# Reading a nanobody interface, side chain by side chain

Our target is a winged helix-turn-helix transcriptional regulator from Rossellomorea marisflavi.

Target sequence: MLATVATINAKRVSSCLKTLGDPTRMLMMKLLSSDDYCVCQFVDMFDMSQPSISQHLKKLKIADYVNEERRGQWRYFSLNTECPEHELIQQILQQIPDSDEVLQQLRCRGENATC

Starting nanobody, numbered sequentially along the chain: DVQLVESGGGLVQPGGSLRLSCAASGFTSSLTGMGWFRQAPGKEREFIGGINLGNGRTYYAVSVKGRFTISRDNSKNTLYLQMNSLRPEDTAVYYCAATQPGRIWRFGIGIYWGQGTLVTVSS

The two are predicted to dock like this:
């Protein structure tokens, strides 16, 4: 039997926009669209407490937009390309160019972070 | 409001050095970071380096790492960019930038900009 193909609808789109309607989570998703990051890199990038960073990542994980993987003592996050909202998310993230000054700064901090 | 004023730009020969200054005034106690961007003619603005004001750590783009150094004076209202081993491709308008979380950005980042200072590296 064919499995039911998950489709997005007005409720799923609205939930996605609400979840991504936070600048920190929007930028986290943009960063994850090009690389995987651990929690400590996000802490250094955003200059926020680890509990605050973890709370944002938890919201993204509960929504199924990111995957979490433990690698040794560190937790790494990556985009979930299998979620039904994946194409919508990519279209939203495309509106943020790589030349965005905030994004450039965050990426540089991540490359220089020490865990 | 935060106001940023850059100074120290000019003409320098390849291999030379130059020191830029950025004087910050206004609500500077709320700043979380400061840094430098540059923009060459016809190019997009490029982040070159910054400092985390909370812990004092500096960080640099690959294009300038090892050649440029960021520091602050003891008053913590002036940011410096020491540029060494300058190359013609470093020619650009250099902008000081500062980050301050505002009420709208309580979980995000806003950027304040200076007006820029021109650096020309040419023989």
């Amino acid at each position: 039997m064919l499995a039911t193909v998950a489709t997005i609808n007005a409720k799923r789109v609205s939930s996605c926009l609400k979840t991504l309607g936070d600048p920190t989570r929007m930028l986290m998703m943009k960063l994850l669209s090009s690389d995987d990051y651990c929690v400590c890199q996000f802490v250094d990038m955003f200059d926020m407490s680890q509990p605050s960073i973890s709370q944002h990542l938890k919201k993204l994980k509960i929504a199924d937009y990111v995957n979490e993987e433990r690698r040794g003592q560190w937790r790494y996050f990556s985009l979930n390309t299998e979620c039904p909202e994946h194409e919508l998310i990519q279209q939203i993230l495309q509106q943020i160019p790589d030349s965005d000054e905030v994004l450039q700064q965050l990426r540089c901090r991540g490359e220089n972070a020490t865990c | 409001d935060v106001q940023l004023v850059e100074s120290g730009g000019g003409l320098v020969q390849p291999g030379g050095s130059l020191r830029l200054s950025c004087a910050a005034s206004g609500f500077t106690s709320s700043l979380t970071g400061m840094g430098w961007f540059r923009q060459a003619p016809g190019k997009e603005r490029e982040f070159i380096g910054g400092i985390n004001l909370g812990n004092g750590r500096t960080y640099y783009a690959v294009s300038v790492k090892g050649r440029f150094t960021i520091s602050r004076d003891n008053s913590k209202n002036t940011l410096y960019l020491q540029m060494n081993s300058l190359r013609p491709e470093d020619t650009a308008v250099y902008y000081c930038a500062a980050t301050q979380p505002g009420r709208i950005w309580r979980f995000g980042i806003g950027i304040y900009w200076g007006q820029g200072t021109l650096v020309t590296v040419s023989s």

Every structure and outcome here is a prediction, and none comes from measurement.

## 1. F107R

We begin in the binder's CDR3 loop with F107R, replacing a phenylalanine that has no steady contact with the target. Predicted binding is greatly reduced, so the starting design remains our template, the best so far and the one we mutate next.

The variant has no reliable bound position. The nearby target surface is largely hydrophobic, so a charge may be unwelcome, but the contacts alone do not explain the loss.

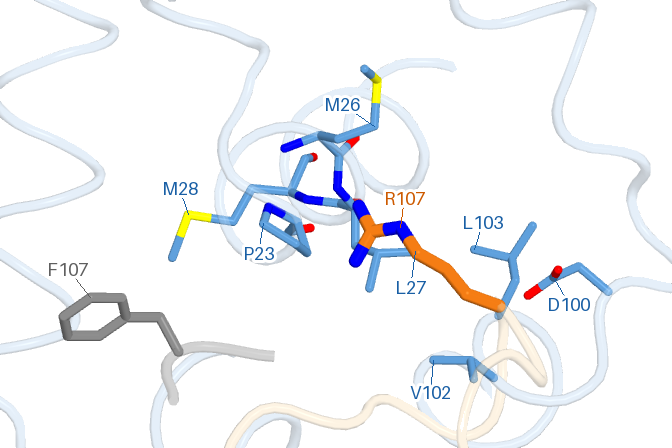
F107R laid onto the template's pose, with the old side chain gray, the new one orange, and target residues including P23, L27 and V102 blue. Each close-up shows one of several predicted models, with close polar atoms joined by dashes; the text counts only contacts that most of the models share.

## 2. Y59F+F107H

Now we pair Y59F with F107H. In CDR2, Y59 hydrogen-bonds to the target's Q105 and R109 and lies against C108, R109 and N112, while F107 has no regular partner.

This design ranks far worse and cannot be placed on the target with confidence. Phenylalanine lacks tyrosine's hydrogen-bonding hydroxyl, and histidine makes position 107 more polar. Either could be responsible.

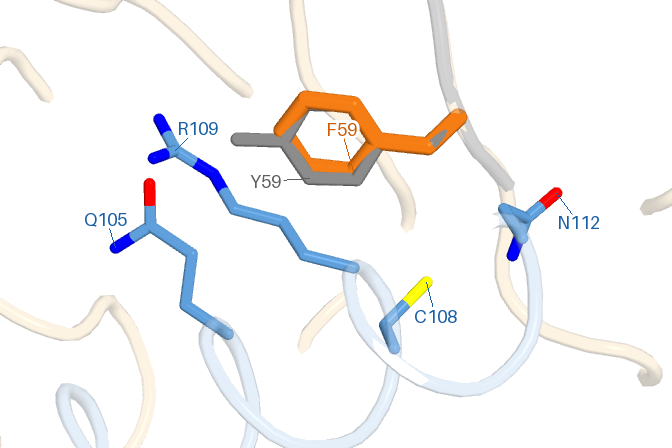
Y59F on the template's pose, beside target Q105, C108, R109 and N112.

## 3. W105L+F107L

What if both of these CDR3 aromatics become leucine? W105 rests on the target's P23, whereas F107 makes no lasting contact.

The pair comes out far behind in the prediction, with no dependable pose. Leucine is still hydrophobic, so size or ring shape probably matters at one of these positions at least.

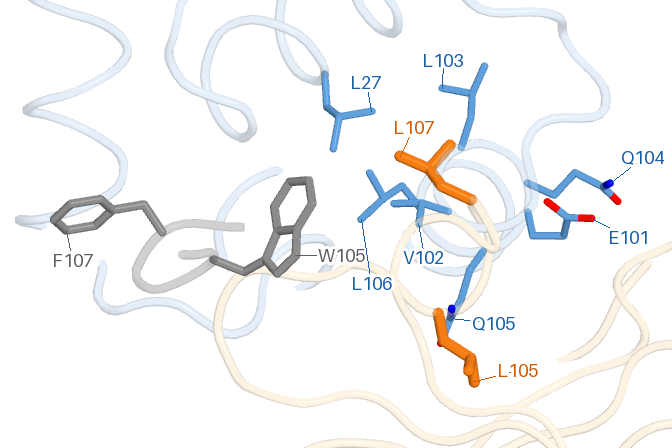
W105L+F107L on the template's pose, near target residues including L27, V102 and L106.

## 4. T99W

Next is T99W, at a CDR3 threonine that only grazes the target's Q105. Predicted binding is improved, and this design becomes the template.

W99 now lies against Q105. Elsewhere, the binder's W105 gains contact with target L27, F46 and V102, although Y59 loses its hydrogen bond to target R109. The large ring plausibly fills a gap and helps seat the loop on that hydrophobic patch.

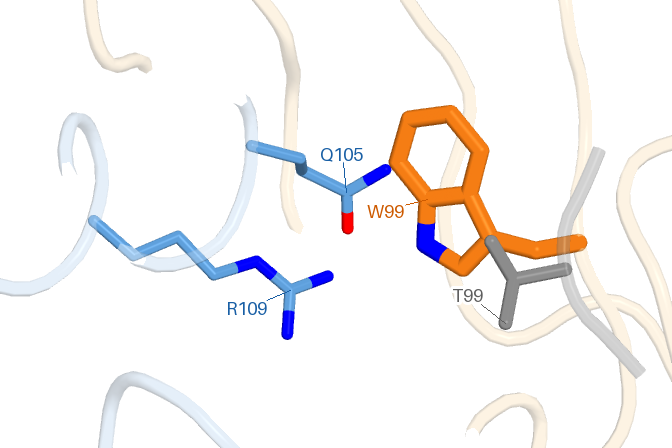
T99W beside target Q105 and R109.

## 5. P101R+I111Y

We stay in CDR3 for P101R+I111Y. The proline has no consistent target partner, and the isoleucine leans on the target's E101. The design ranks better, so both mutations join T99W in the template.

R101 forms a salt bridge with target D47. Y111 covers target E101, V102 and Q105, and hydrogen-bonds to Q105 and the E101 backbone. The binder's Y59 also gains a hydrogen bond to Q105. Both the charge pairing and the tyrosine's fit look useful, and we cannot divide the credit.

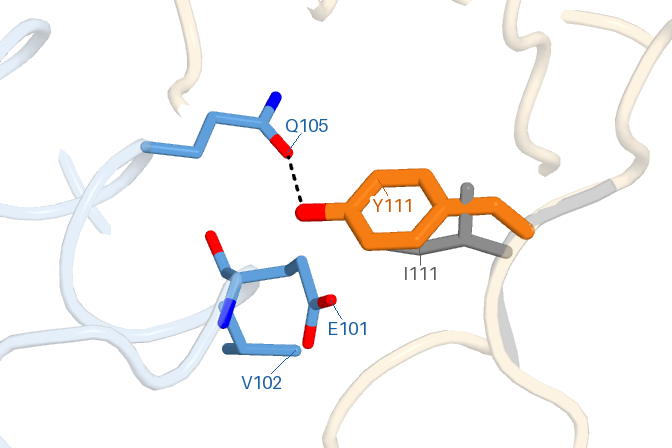
I111Y with target E101, V102 and Q105.

## 6. Y59W+R101H

Consider Y59W+R101H. Y59 currently hydrogen-bonds to target Q105 and touches R109 and N112, while R101 pairs with target D47. Predicted binding is essentially unchanged, and we keep the template.

W59 lies along target C108, R109 and N112 without the hydrogen bond, and H101 touches D47 without the salt bridge. The binder's I104 and Y111 also lose some packing. The new ring contacts may offset these losses, or one mutation may mask the other.

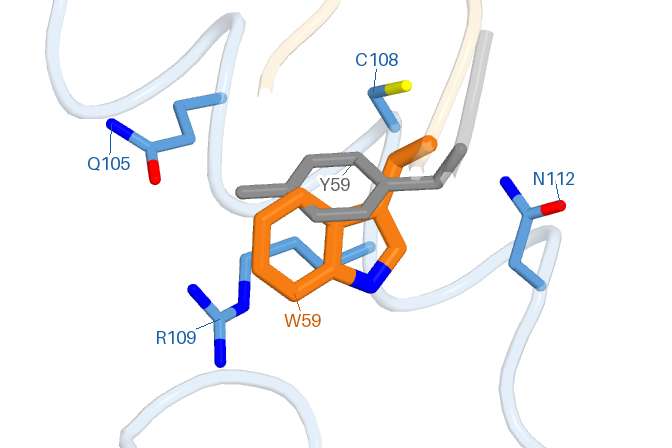
Y59W with target Q105, C108, R109 and N112.

## 7. W99R+W105L

Here we replace both CDR3 tryptophans. W99 sits against target Q105, and W105 against target L27, F46, V102 and L106.

The combination is computed to be strongly unfavorable, and no convincing complex emerges. Removing both broad rings probably strips away much of the loop's packing, though their separate shares are hidden.

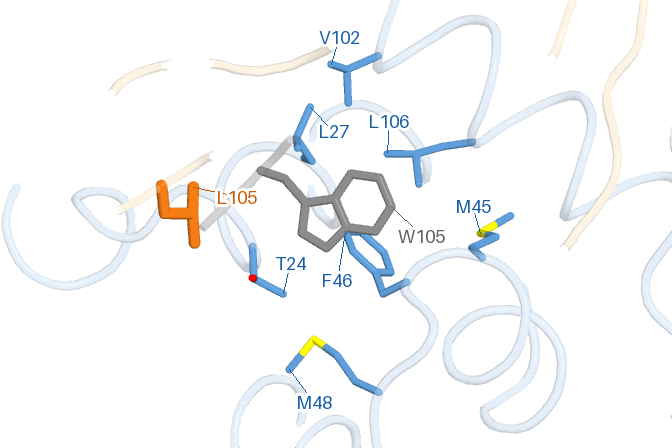
W105L on the template's pose, among target residues including L27, F46, V102 and L106.

## 8. I104V+W105S

I104V+W105S shortens neighboring side chains. I104 touches target V102, and W105 occupies the patch of L27, F46, V102 and L106. This one ranks far below the template.

V104 keeps no steady contact, and S105 merely brushes target T24. Y111 loses its hydrogen bond to the target's E101 backbone, though Y59 picks up target C108. A small polar serine seems a poor cover for a hydrophobic patch, and the shorter valine may add to the cost.

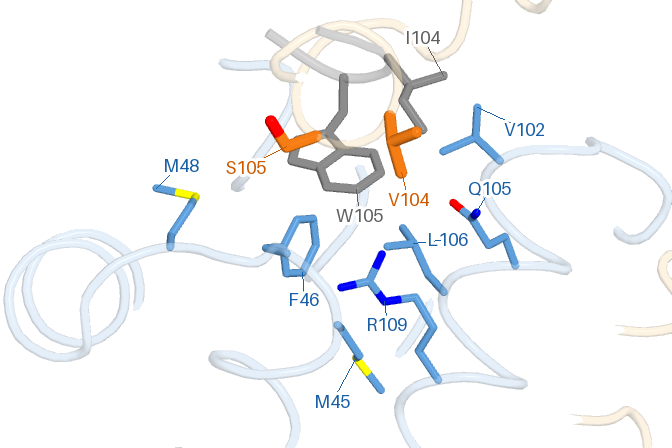
I104V+W105S near target residues including F46, V102 and L106.

## 9. Y111Q

Now take Y111Q alone. The tyrosine lies across target E101, V102 and Q105, with hydrogen bonds to Q105 and the E101 backbone. Predicted binding is sharply reduced.

Q111 scarcely reaches Q105, and the binder's E44, I104 and W113 lose contacts too. A new salt bridge from binder R45 to target E101 does not compensate. Glutamine can form hydrogen bonds, so we infer that polarity is insufficient without the ring's rigid reach and packing surface.

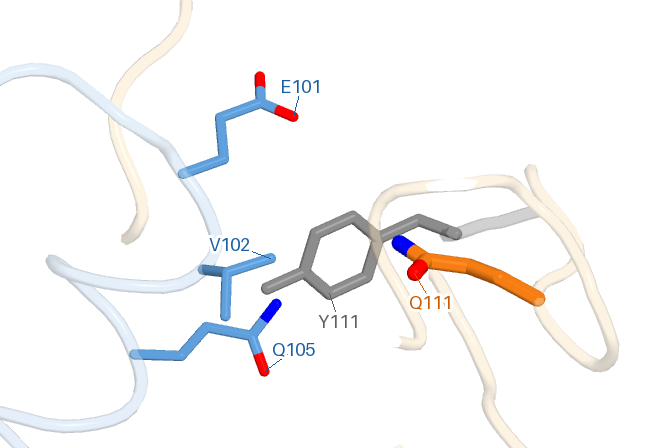
Y111Q beside target E101, V102 and Q105.

## 10. Y59E+I104S

With Y59E+I104S we alter both CDR2 and CDR3. Y59 hydrogen-bonds to target Q105 and rests on R109 and N112, while I104 meets target V102.

In the prediction, the design falls far behind and its placement is uncertain. We might expect glutamate to suit R109, but any such attraction seems outweighed by losing the aromatic ring, the hydrophobic isoleucine, or both.

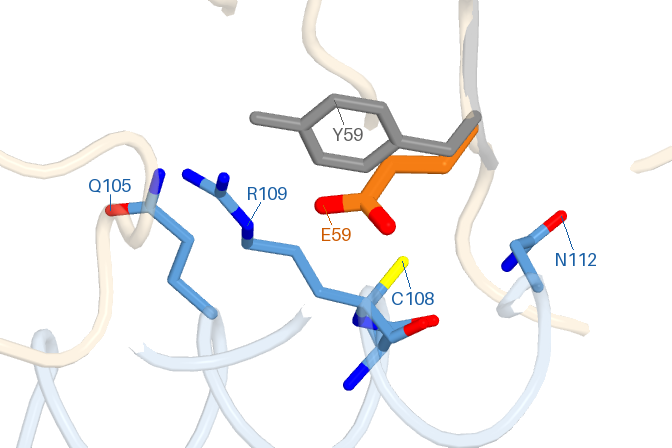
Y59E on the template's pose, with target Q105, C108, R109 and N112.

## 11. W105L+Y111L

Suppose leucine replaces both W105, on the target's hydrophobic patch, and Y111, on target E101, V102 and Q105. The result ranks much worse.

The binder shifts position. L105 touches target P23 and L27, and L111 retains only packing against Q105. Binder T32 and N52 now reach target N112, while framework residues F37 and F47 lose contacts. This suggests that the aromatics help set the whole nanobody's orientation.

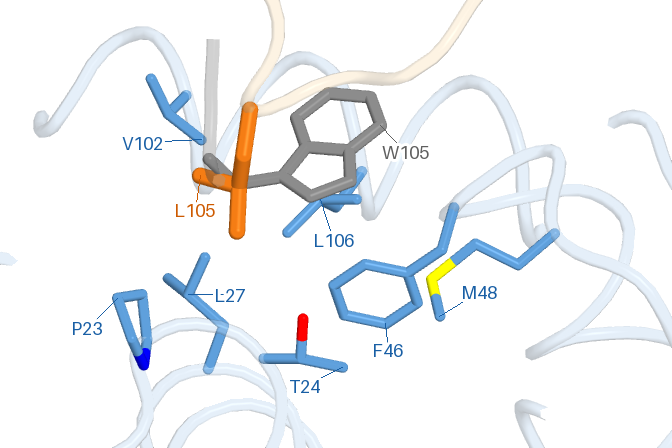
W105L with target residues including P23, L27, F46 and L106.

## 12. W99R+Y111L

W99R+Y111L changes residues that share a partner. Both touch target Q105, and Y111 also engages E101 and V102.

These mutations are computed to be highly unfavorable, leaving no trustworthy pose to inspect. Lost aromatic packing around Q105 is a reasonable explanation, and the arginine may also sit uneasily near the target's R109.

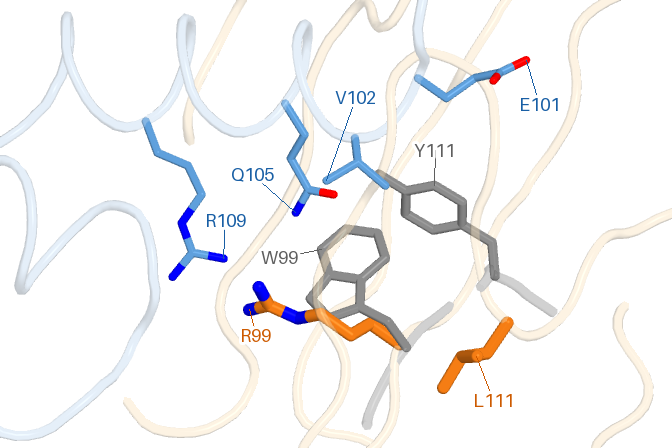
W99R+Y111L on the template's pose, near target E101, V102, Q105 and R109.

## 13. R57K+W105R

We turn to R57K+W105R. In CDR2, R57 only skims target N112 and T114, whereas W105 nestles against target L27, F46, V102 and L106.

Predicted binding is heavily reduced, and the binder finds no well-defined seat. Lysine preserves the charge at 57, so suspicion falls on the arginine facing a hydrophobic patch, although this pair does not isolate it.

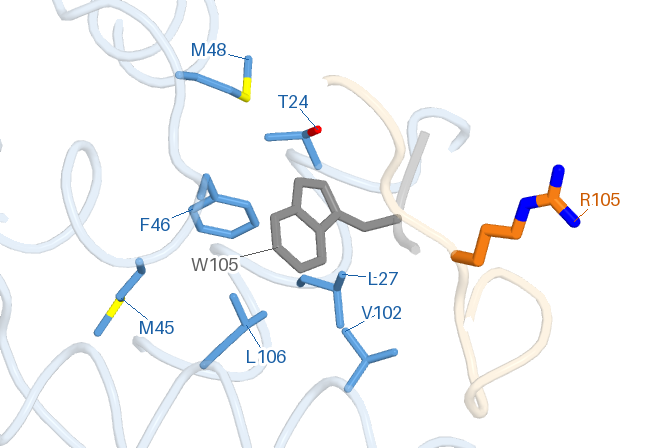
W105R on the template's pose, facing target residues including L27, F46, V102 and L106.

## 14. T32H+R106D

Next comes T32H+R106D. In CDR1, T32 has no stable target contact, and in CDR3, R106 lightly touches target T24 and M48. The design comes out ahead in the prediction, and we carry both mutations into the template.

H32 hydrogen-bonds to target D47, while D106 just grazes target P23. The added bond could explain the gain, but reversing the charge at 106 may also help in ways the contacts do not reveal.

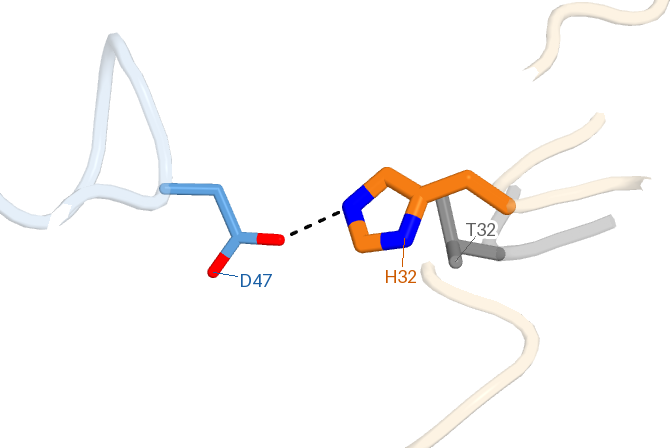
T32H beside target D47.

## 15. W99R+W105L

We revisit W99R+W105L on this template, where W99 touches target Q105 and W105 touches target L27, F46 and L106. It again ranks far worse.

This time we can see R99 close to the target's R109, where the like charges presumably repel. L105 holds no steady contact, I104 leaves target V102, and Y111 loses its bond to the target's E101 backbone. Repulsion and lost packing may both contribute.

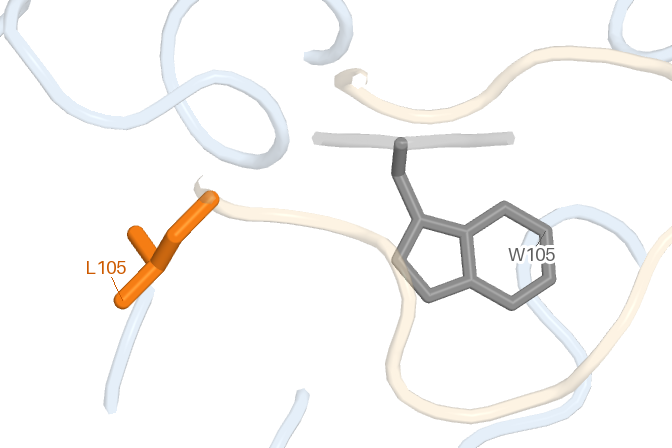
W105L, with the template binder laid onto the variant's pose and no target residue near enough to draw.

## 16. F107L

Now we look at F107L by itself. In the current template, F107 rests against target P23. Predicted binding is about the same, and the template keeps its phenylalanine.

Leucine touches P23 as well, so a nonaromatic hydrophobic side chain appears sufficient. That points toward W105L as the trouble in design 3, although the template was different then.

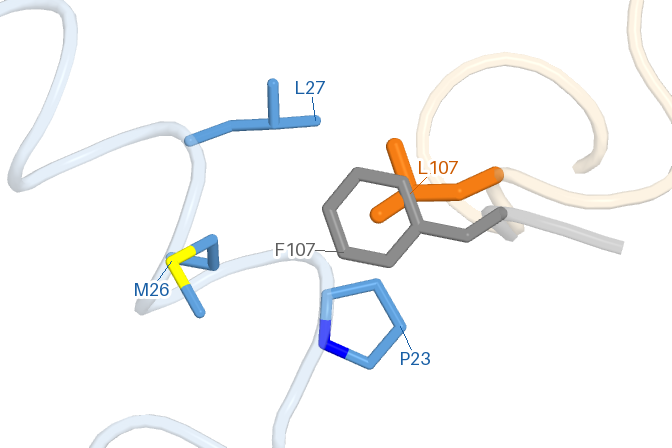
F107L with target P23, M26 and L27.

## 17. F107Y+Y111V

F107Y+Y111V adds a tyrosine at one position and removes one at another. F107 contacts target P23, while Y111 lies on target E101 and V102 and hydrogen-bonds to Q105 and the E101 backbone. The prediction puts this design far behind.

Y107 meets target D100 and V102, hydrogen-bonding to D100, and binder R45 gains a salt bridge to E101. However, V111 has no lasting contact, and the binder's Y59, I104 and W105 all lose interactions. Valine is probably too short, though the redirected ring at 107 could also disturb the loop.

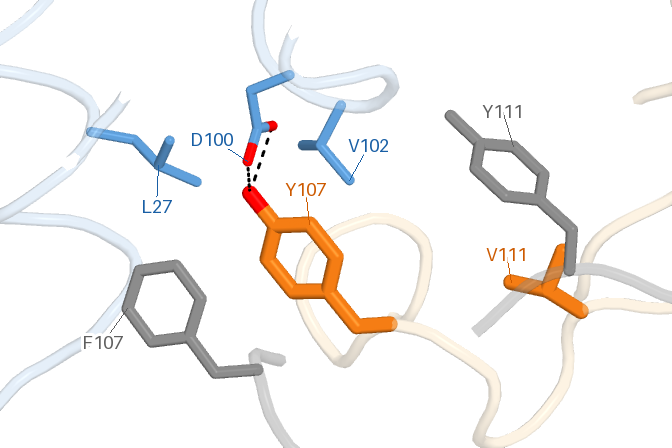
F107Y+Y111V near target L27, D100 and V102, with the template binder laid onto the variant's pose.

## 18. Y111L

What about Y111L alone? It replaces the same ring, with its packing on target E101 and V102 and its hydrogen bonds to E101 and Q105. Predicted binding is reduced.

L111 makes no consistent contact, and the binder's Y59 loses its hydrogen bond to Q105. Neither hydrophobic leucine nor polar glutamine matches tyrosine, which suggests that this site favors a ring and a hydrogen-bonding group together.

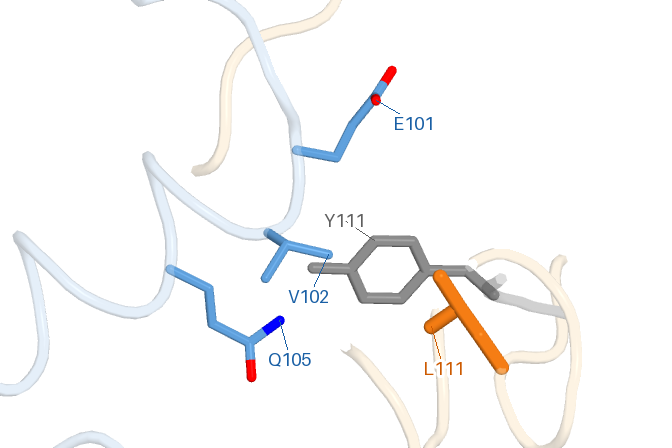
Y111L beside target E101, V102 and Q105.

## 19. W105L

Here is W105L on its own, replacing the tryptophan that lies against target L27, F46 and L106. The mutation is computed to be very unfavorable.

L105 touches target P23, T24 and F46 but misses L27 and L106. Meanwhile, I104 loses target V102, and Y111 loses both its packing and its hydrogen bond with target E101. Tryptophan's breadth seems to span the patch and hold the rest of CDR3 in place.

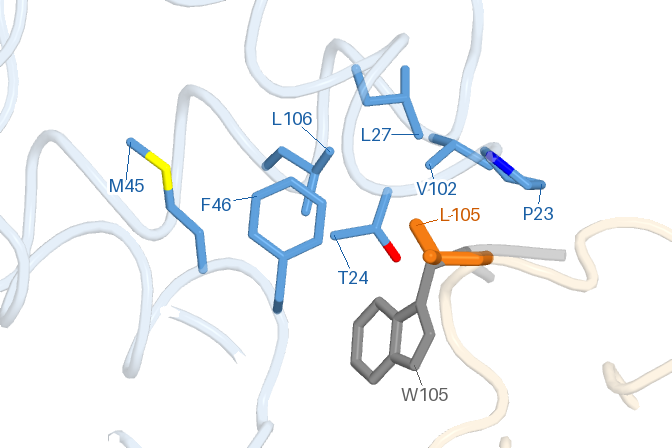
W105L among target residues including P23, T24, L27, F46 and L106.

## What the predictions favor

The best design overall is design 14, which carries T32H+T99W+P101R+R106D+I111Y and ranks far better than the start.

Its sequence: DVQLVESGGGLVQPGGSLRLSCAASGFTSSLHGMGWFRQAPGKEREFIGGINLGNGRTYYAVSVKGRFTISRDNSKNTLYLQMNSLRPEDTAVYYCAAWQRGRIWDFGIGYYWGQGTLVTVSS

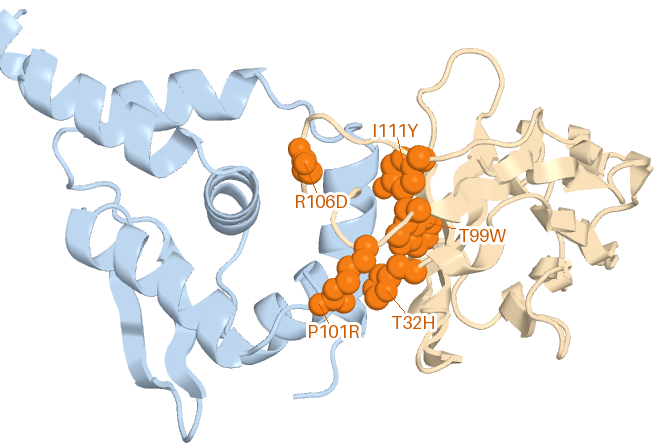
The whole final complex, with the target pale blue, the binder pale orange, and side chains that differ from the start as orange spheres.

So what does this target want? The predictions favor large aromatics in CDR3. Tryptophan at 105 covers the target's L27, F46 and L106. Tyrosine at 111 combines packing and hydrogen bonds along the target helix bearing E101, V102 and Q105, and tryptophan at 99 adds packing on Q105. Single mutations support each choice.

Around that core, the binder's hydrophobic I104 meets target V102, and either phenylalanine or leucine at 107 suits target P23. An aromatic at 59 lies along target R109 and N112, while H32 and R101 offer target D47 a hydrogen bond and a positive charge. The evidence for 32, 59, 101 and 104 is less direct, since they change only in pairs. The binder's R57 pairs with target D44, and framework residues F37, F47 and W113 lend further packing along the E101 helix.

The predictions disfavor shrinking the rings at 105 or 111 and placing arginine at 107. Paired mutations also warn against a charged or small polar residue at 105, and against a positive charge at 99, close to the target's R109.